# Substitutions in a nanobody against a YhcH/YjgK/YiaL family protein

The target is a YhcH/YjgK/YiaL family protein from the Bacteroidota/Chlorobiota group.

Target sequence: MTFLGGHDLTTLEAGRHDIDGDRLYAIVADDSARDDVNPLEAHRAYIDVQLAVTGSFPVLWRPLETCTMLRADYAADSDIILYDDMPSSLILLEPGTALVLHPNDAHAPQPPDVAVRKIVFKVSVKL

Starting nanobody, numbered sequentially rather than by an antibody scheme: EVQLVESGGGLVQAGGSLRLSCVASGIDVRYSILAWYRQPPGNERDWVATIVGKYTRYADSVKGRFTVSRDNAKNTLYLQMNSLEPEDTATYYCWDEQNKIWGQGTLVTVSS

Co-folded model of the target and the binder:
């Protein structure tokens, strides 16, 4: 992938980077420790590819088909639906690994214990 | 090898308090989905509380009386039980959801 091979991921400006318009873009984010927790979320228009650049953070997971505790109904502007269901798995995302989350993967990246840099690639489900 | 070892059970008068401990090895409690269950005499195991990261949830029967917490440095899960009732009498178990491992249990008896 030319984006990954063409950049030092630790020095990229935070925010959105277009790769192929709305079909493929990256969000570079620096996240810090905090006390709150993120609820399970799902997306309908995009597949997430989450990558830890520096540091590690936990991602909670549950099959969307098993979610019954709606927290916030789907909002097209953000492409997010939220659930209060308990997670069924926790995945520790470490530097150099990636996690692919399809629309049927309810997931919740959690605040790290130590500051992290992460990238979320948004891959449109439409060709 | 994942192991969970509970302790802190005993006999307590109604209205009293106990703190249970679950020392873990082979996992990092910081990044685990951990729970307390209890098995009243002659009954099935019932869910009590879950902790994952900073997320906690409780069964309705214990809300406001029980608090689950953990100490990452000691790799230990806790259950603080206050305002104990005779109906809380049970063997209490620590559970690792991801590895599907139970501890050995610790008996709590609440006398009236």
């Amino acid at each position: 992938m030319t984006f990954l091979g063409g950049h030092d991921l630790t020095t990229l400006e935070a925010g959105r980077h277009d790769i192929d318009g709305d079909r493929l873009y990256a969000i570079v984010a620096d996240d810090s420790a905090r006390d709150d927790v993120n609820p399970l979320e799902a997306h309908r228009a995009y597949i997430d590819v989450q990558l830890a650049v520096t540091g590690s953070f936990p991602v909670l997971w549950r099959p969307l088909e098993t979610c019954t505790m709606l927290r916030a109904d789907y909002a097209a502007d953000s492409d997010i639906i939220l659930y209060d269901d308990m997670p069924s798995s926790l995945i520790l995302l470490e530097p150099g690994t990636a996690l692919v989350l399809h629309p049927n993967d309810a997931h919740a990246p959690q605040p790290p214990d130590v500051a992290v840099r992460k990238i979320v690639f948004k891959v449109s489900v439409k060709l | 090898e994942v192991q969970l070892v509970e302790s802190g059970g005993g006999l307590v008068q109604a209205g009293g308090s106990l703190r249970l401990s679950c020392v873990a090895s082979g996992i990092d409690v910081r990044y685990s989905i951990l729970a307390w269950y209890r098995q009243p005499p002659g009954n099935e195991r019932d869910w009590v509380a879950t902790i994952v990261g900073k997320y906690t949830r409780y069964a309705d029967s214990v809300k406001g009386r029980f608090t689950v917490s953990r100490d990452n440095a000691k790799n230990t899960l806790y259950l603080q039980m206050n305002s104990l009732e005779p109906e809380d009498t049970a063997t209490y178990y620590c559970w690792d959801e991801q590895n599907k491992i139970w501890g050995q249990g610790t008996l709590v008896t609440v006398s009236s």

All structures and binding outcomes here are computed predictions, and none comes from an experiment.

1. Binder residue G53, in CDR2, has no lasting contact with the target. Would you expect G53L to destabilise the complex? No, the complex is predicted to be greatly stabilised. The leucine packs against target P58, L60, L90 and Q110, probably covering a largely nonpolar patch that glycine leaves bare. Binder Y31, I33 and Q98 also gain contacts along the target's S88–L90 strand. This variant becomes the working design.

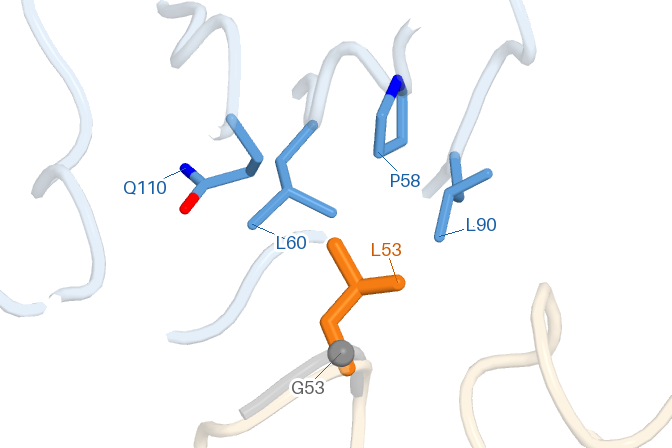
G53L beside target P58, L60, L90 and Q110, with the old residue in gray, the new one in orange and target residues in blue. Dashes in these pictures mark polar contacts in a single prediction; the discussion ignores those that don't recur across predictions.

2. Binder I33 lies along target P87, S88, S89 and L90, while binder T50 meets target M86 and binder E97 meets target S88. Do I33L, T50S and E97L together leave binding unchanged? No, predicted binding goes down. L33 keeps only S88, S50 hardly reaches M86, and L97 still meets S88. Binder K54 also loses its hydrogen bond to the target's R34 backbone. Poorer packing at 33 or 50 is a plausible cause, and the working design stays as it is.

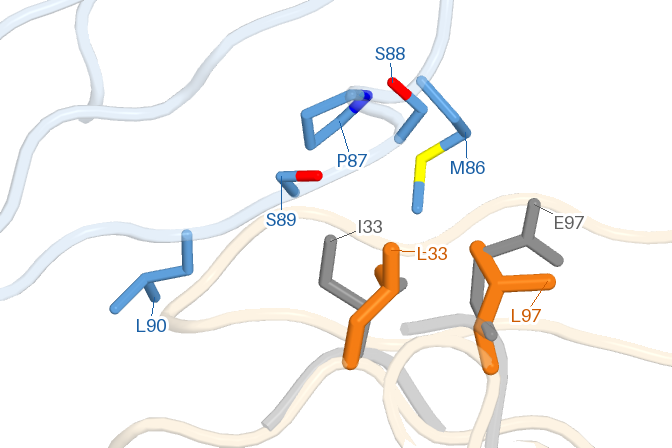
I33L and E97L beside the target stretch from M86 to L90.

3. Binder Y31, in CDR1, touches target L90 and L92 and hydrogen-bonds to D113. Binder Y55, in CDR2, touches target V37, L60 and M86 and bonds to the N38 backbone. Do Y31W and Y55F loosen the binder's hold? No, the modelled hold is about the same. Both hydrogen bonds disappear and F55 loses M86, but W31 adds target P58. The new rings may preserve enough packing to compensate. Neither substitution is kept.

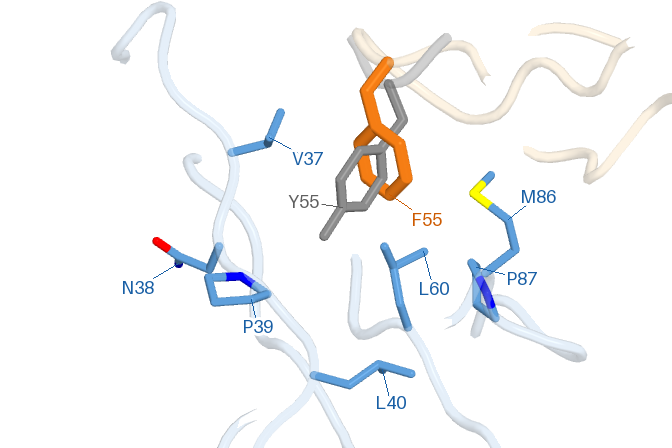
Y55F among target residues including V37, N38, L60 and M86.

4. In CDR2, binder V52 touches only target P87, while binder Y55 meets target V37, L60, M86 and the N38 backbone. Would you expect V52W with Y55K to destabilise the complex? No, the complex is predicted to be stabilised. W52 spans target L60, M86 and P87, the binder's framework residue W47 now meets M86, and K55 keeps only V37. The large indole probably takes over the nonpolar surface that tyrosine vacates, although the two effects are not separated here. Both substitutions enter the working design.

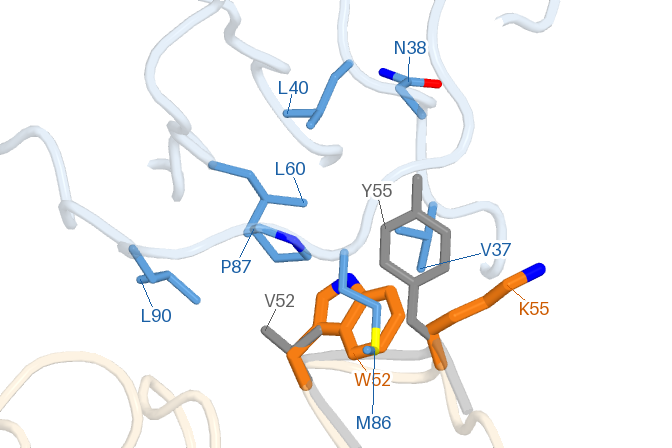
V52W and Y55K with target residues including V37, L60, M86 and P87.

5. Binder S32 sits in CDR1 without a persistent target contact. Does S32A leave binding unchanged? Yes, predicted binding is essentially unchanged. Alanine makes no lasting contact either, so the serine hydroxyl seems to offer the interface little. The working design retains S32.

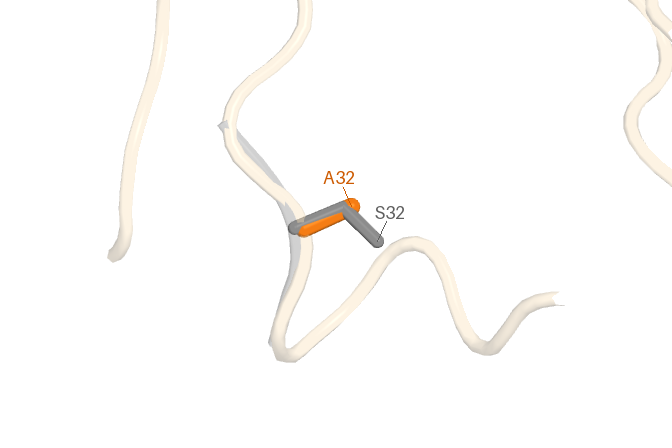
S32A, with no target residue near enough to be drawn.

6. Binder Q98, in CDR3, rests on target S89 and hydrogen-bonds to the L90 backbone. Does Q98K reduce how well the binder holds on? Yes, the predicted hold is reduced. Lysine only brushes target S88, S89 and L90, and the hydrogen bond is gone. Glutamine's amide, which can both donate and accept hydrogen bonds, probably suits this strand's backbone better. Q98 stays.

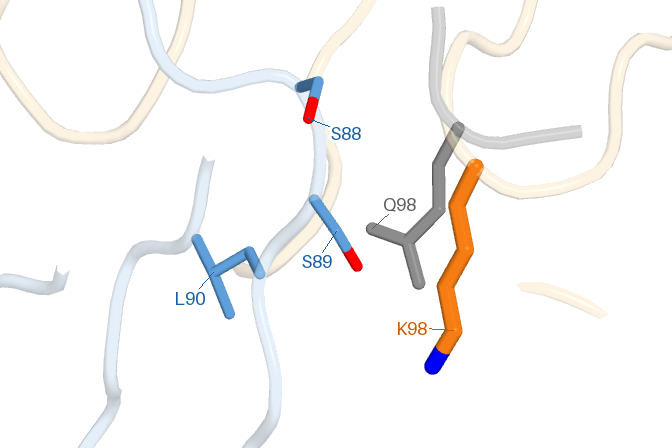
Q98K next to target S88, S89 and L90.

7. Binder I33 covers target P87 through L90, binder W52 covers target L60, M86 and P87, and binder K55 touches target V37. Would you expect I33A, W52V and K55R to destabilise the complex? Yes, the modelled complex is greatly destabilised. A33 merely grazes S88 and S89, and V52 trades L60 for L90. Binder W47 and K54 lose their packing on target M86 and D35, respectively. R55 adds packing and hydrogen bonds to the target's D84 and D85 backbone, but these apparently cannot offset the losses. The set is dropped.

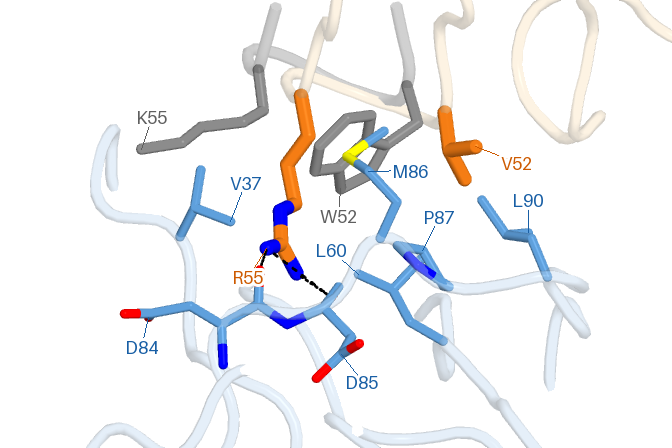
W52V and K55R with target V37, L60, D84 through P87, and L90.

8. Binder L53 sits against target P58, L60, L90 and Q110. Does the reversal L53G leave binding unchanged? No, computed binding goes down. Glycine maintains none of those contacts, and binder K54 stops packing against target D35. This single substitution suggests that filling the patch still matters with tryptophan next door. The working design keeps L53.

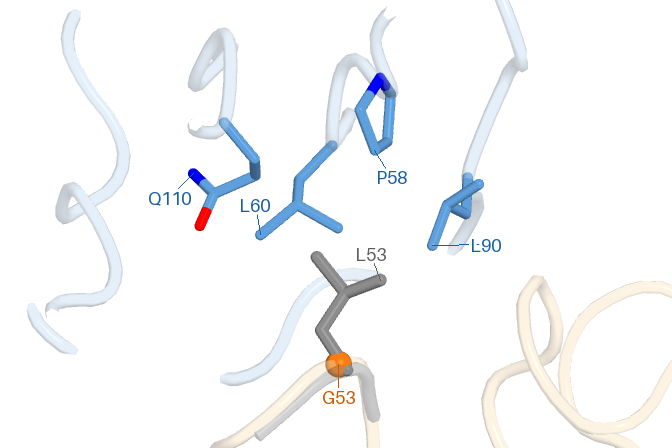
L53G beside target P58, L60, L90 and Q110.

9. Binder W52 and L53 together cover target P58, L60, M86, P87, L90 and Q110, with binder K55 on target V37. Do W52V, L53A and K55R weaken the binder's hold? Yes, the predicted hold is much weaker. V52 keeps only P87, A53 scarcely reaches L90 and Q110, and R55 meets target M86 and the D85 backbone. Binder I33 and W47 also lose contacts. Shrinking two adjacent nonpolar side chains probably leaves this surface poorly filled, though arginine may share responsibility. None is carried forward.

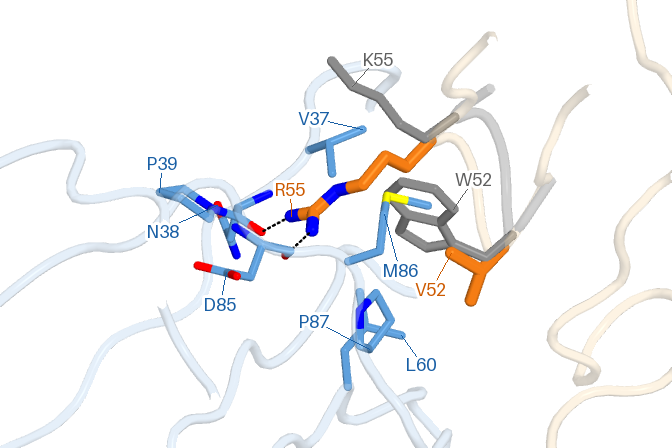
W52V and K55R among target residues including V37, L60, D85, M86 and P87.

10. Binder R30, in CDR1, lightly contacts target D113, and binder E97, in CDR3, rests on target S88. Would you expect R30I with E97D to destabilise the complex? Yes, a large loss of stability is predicted. I30 has no regular contact, and the shorter D97 only skims S88. Such small contact changes do not explain the size of the loss, although removing a positive charge near acidic D113 may contribute. The working design is unchanged.

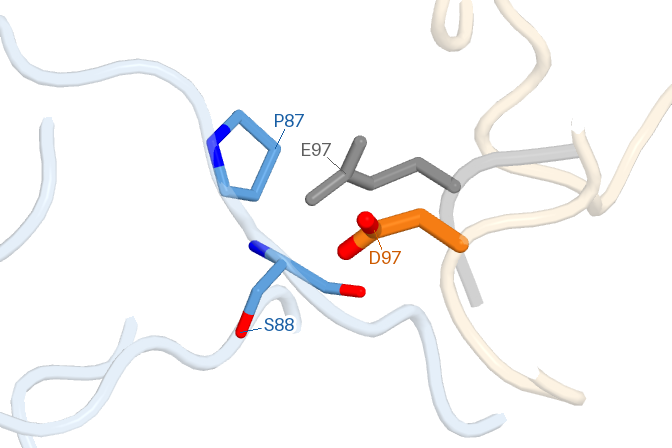
E97D near target P87 and S88.

11. Binder Y31 now packs against target P58, L90 and L92 and hydrogen-bonds to D113, while binder Q98 engages target S89 and the L90 backbone. Do Y31R and Q98W leave binding unchanged? No, predicted binding falls sharply. R31 retains only L92, W98 retains only S89, and binder L53 loses target P58. Losing both hydrogen bonds along with the tyrosine's ring packing is a likely explanation. Both substitutions are set aside.

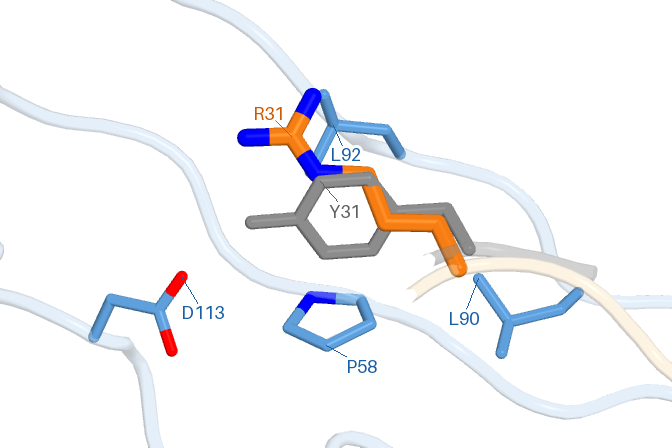
Y31R with target P58, L90, L92 and D113.

12. Binder Y31 spans target P58, L90, L92 and D113, while binder R57, in CDR2, lies on target M86 and hydrogen-bonds to the D84 backbone. Do Y31Q and R57Y loosen the binder's hold? Yes, the computed hold is greatly reduced. Q31 touches only L92, Y57 keeps M86 without the backbone bond, and binder K54 loses packing on target D35. The result again fits a preference for an aromatic ring at 31, but the change at 57 may matter too. Neither is adopted.

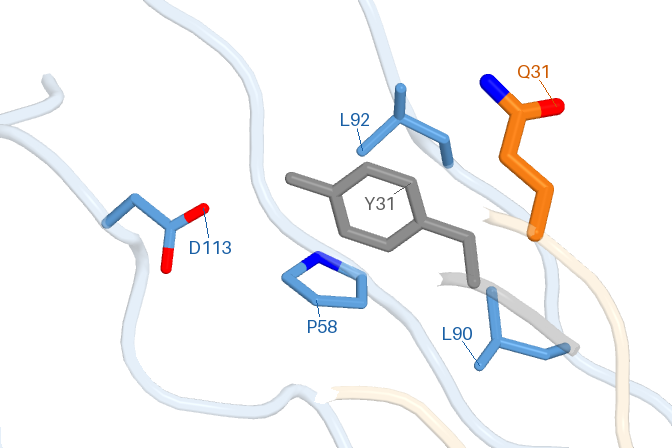
Y31Q with target P58, L90, L92 and D113.

13. Binder L53 contacts target P58, L60, L90 and Q110, and binder K55 contacts target V37. Would you expect L53V with K55Y to destabilise the complex? Yes, the complex is predicted to be less stable. V53 makes only glancing contacts, while Y55 packs against target D36 and V37 and bonds to the V37 backbone. Valine is probably too short to fill leucine's place, and the added contacts at 55 do not appear to compensate. The pair is not kept.

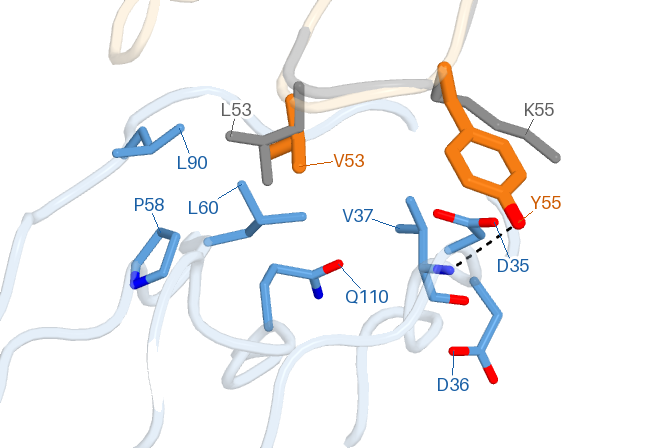
L53V and K55Y with target D35 through V37, P58, L60, L90 and Q110.

14. Binder W52 lies across target L60, M86 and P87. Does W52F leave binding unchanged? No, modelled binding goes down. Phenylalanine keeps L60 and P87 but loses M86. With nothing else substituted, this suggests that the breadth of tryptophan's double ring matters beyond simply being aromatic. W52 stays.

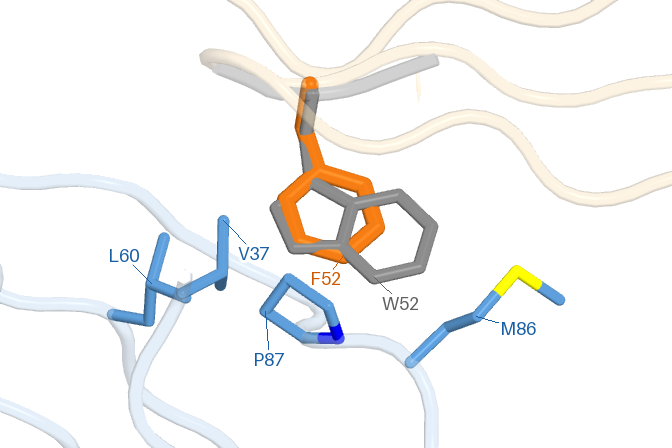
W52F beside target V37, L60, M86 and P87.

15. Binder W52 meets target L60, M86 and P87, binder L53 meets target P58, L60, L90 and Q110, and binder K55 meets target V37. Do W52V, L53V and K55Y reduce the binder's hold? Yes, the predicted hold is reduced. V52 keeps only P87, and V53 keeps P58 and Q110. Y55 touches V37 and M86, but binder W47 loses M86. The two valines probably cover too little nonpolar surface, and the working design stays as it is.

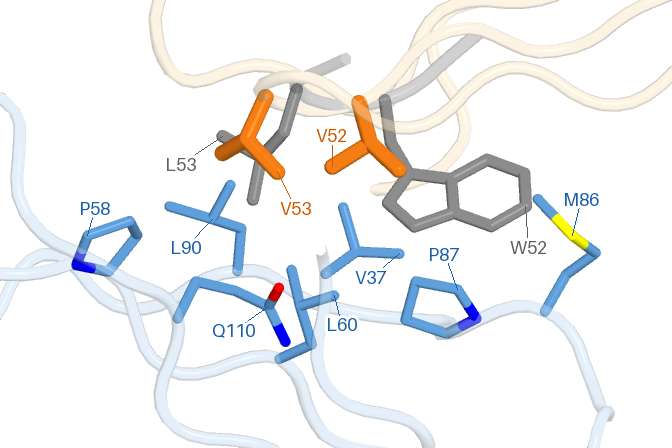
L53V and W52V among target residues including P58, L60, M86, P87 and Q110.

16. Binder Y31, I33 and Q98 together line target P87 through L90 and L92, with hydrogen bonds to target D113 and the L90 backbone. Would you expect Y31R, I33Y and Q98L to destabilise the complex? Yes, predicted stability drops steeply. The variant cannot be placed reliably on the target, so its contacts offer no explanation. Disturbing three residues along one target strand may remove too much support at once. All three substitutions are discarded.

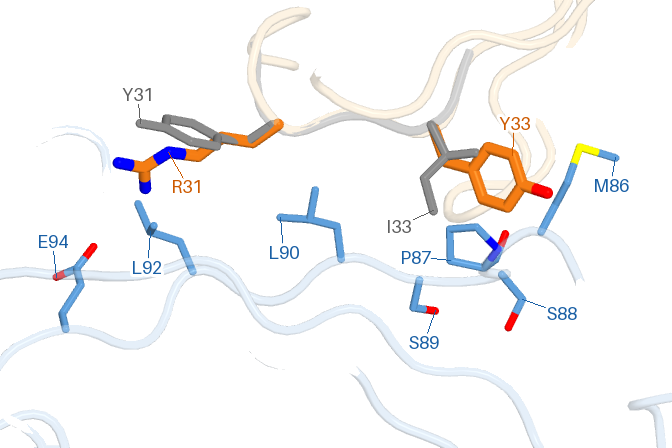
Y31R and I33Y, laid onto the working design's pose, beside target M86 through L90, L92 and E94.

17. Binder L53 packs against target P58, L60, L90 and Q110, binder K55 against target V37, and binder E97 against target S88. Do L53Y, K55S and E97L leave binding unchanged? No, predicted binding goes up. Y53 gives up L60 and L90, keeps P58 and Q110, and hydrogen-bonds to target D113 and the P111 backbone. Binder K54 gains a salt bridge to D113, while S55 hardly touches V37 and L97 still rests on S88. The new polar network is a plausible source of the gain, though L53Y is not tested alone. All three join the working design.

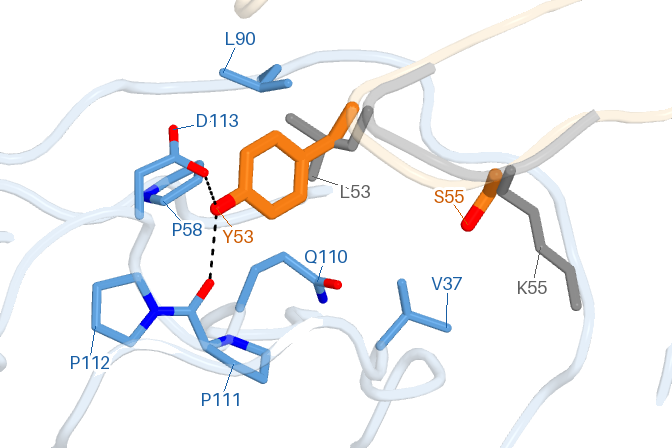
L53Y and K55S with target V37, P58, L90 and Q110 through D113.

18. Binder L97 rests on target S88. Does the reversal L97E loosen the binder's hold? No, the computed hold is about the same. Glutamate also packs against S88, so charge seems to matter little here. This points to the substitutions at 53 and 55 for the gain in trial 17 and, less directly, to those at 33 and 50 for the loss in trial 2. The working design keeps L97.

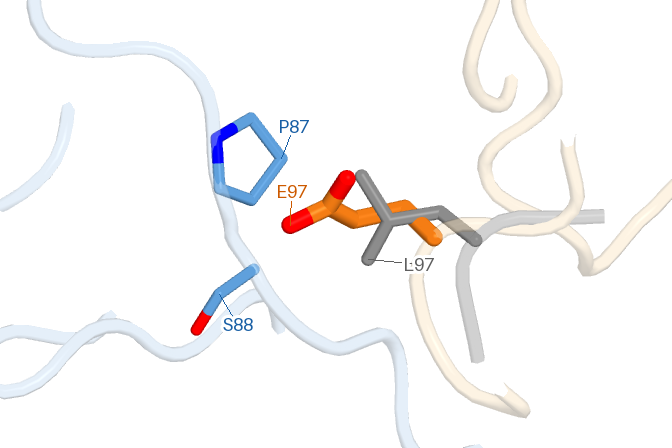
L97E near target P87 and S88.

The best design overall comes from trial 17 and carries V52W, G53Y, Y55S and E97L relative to the start. It is predicted to bind far better than the starting nanobody, and its interface is modelled with confidence.

Final sequence: EVQLVESGGGLVQAGGSLRLSCVASGIDVRYSILAWYRQPPGNERDWVATIWYKSTRYADSVKGRFTVSRDNAKNTLYLQMNSLEPEDTATYYCWDLQNKIWGQGTLVTVSS

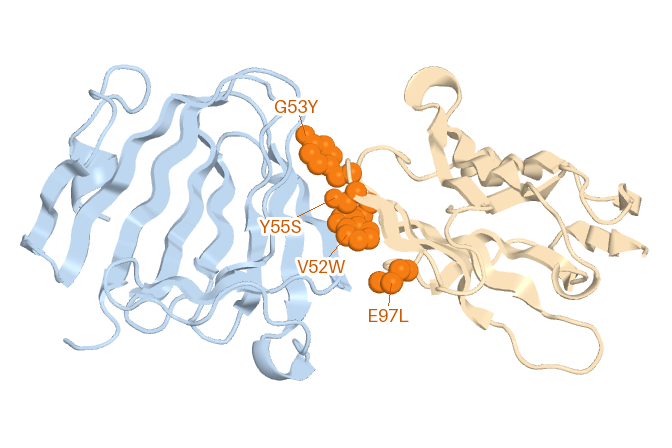
The whole final complex, with the target in pale blue, the binder in pale orange and the side chains that differ from the start as orange spheres.

Against this target, the predictions favour large side chains at binder positions 52 and 53. Tryptophan at 52 covers target L60, M86 and P87, and even phenylalanine falls short. At 53, leucine fills the neighbouring nonpolar patch, while tyrosine, in the best combination, reaches hydrogen-bond partners at target P111 and D113.

Along the target's S88–L92 stretch, they favour glutamine at binder position 98 for its backbone hydrogen bond. They also appear to favour an aromatic ring at 31 and isoleucine at 33, although that evidence comes from combined substitutions. Positive side chains complete the modelled interface: binder R30 pairs with target D113, binder K54 with target D35 and D113, and binder R57 bonds to the target's D84 backbone. None of these three is tested alone.

Binder position 32 accepts serine or alanine, 97 accepts glutamate or leucine, and the best design needs little contact from 55. The predictions argue against shrinking 52 or 53, giving up the packing and hydrogen bonds at 31, 33 and 98, or relying on extra contacts at 55 to repay packing lost elsewhere.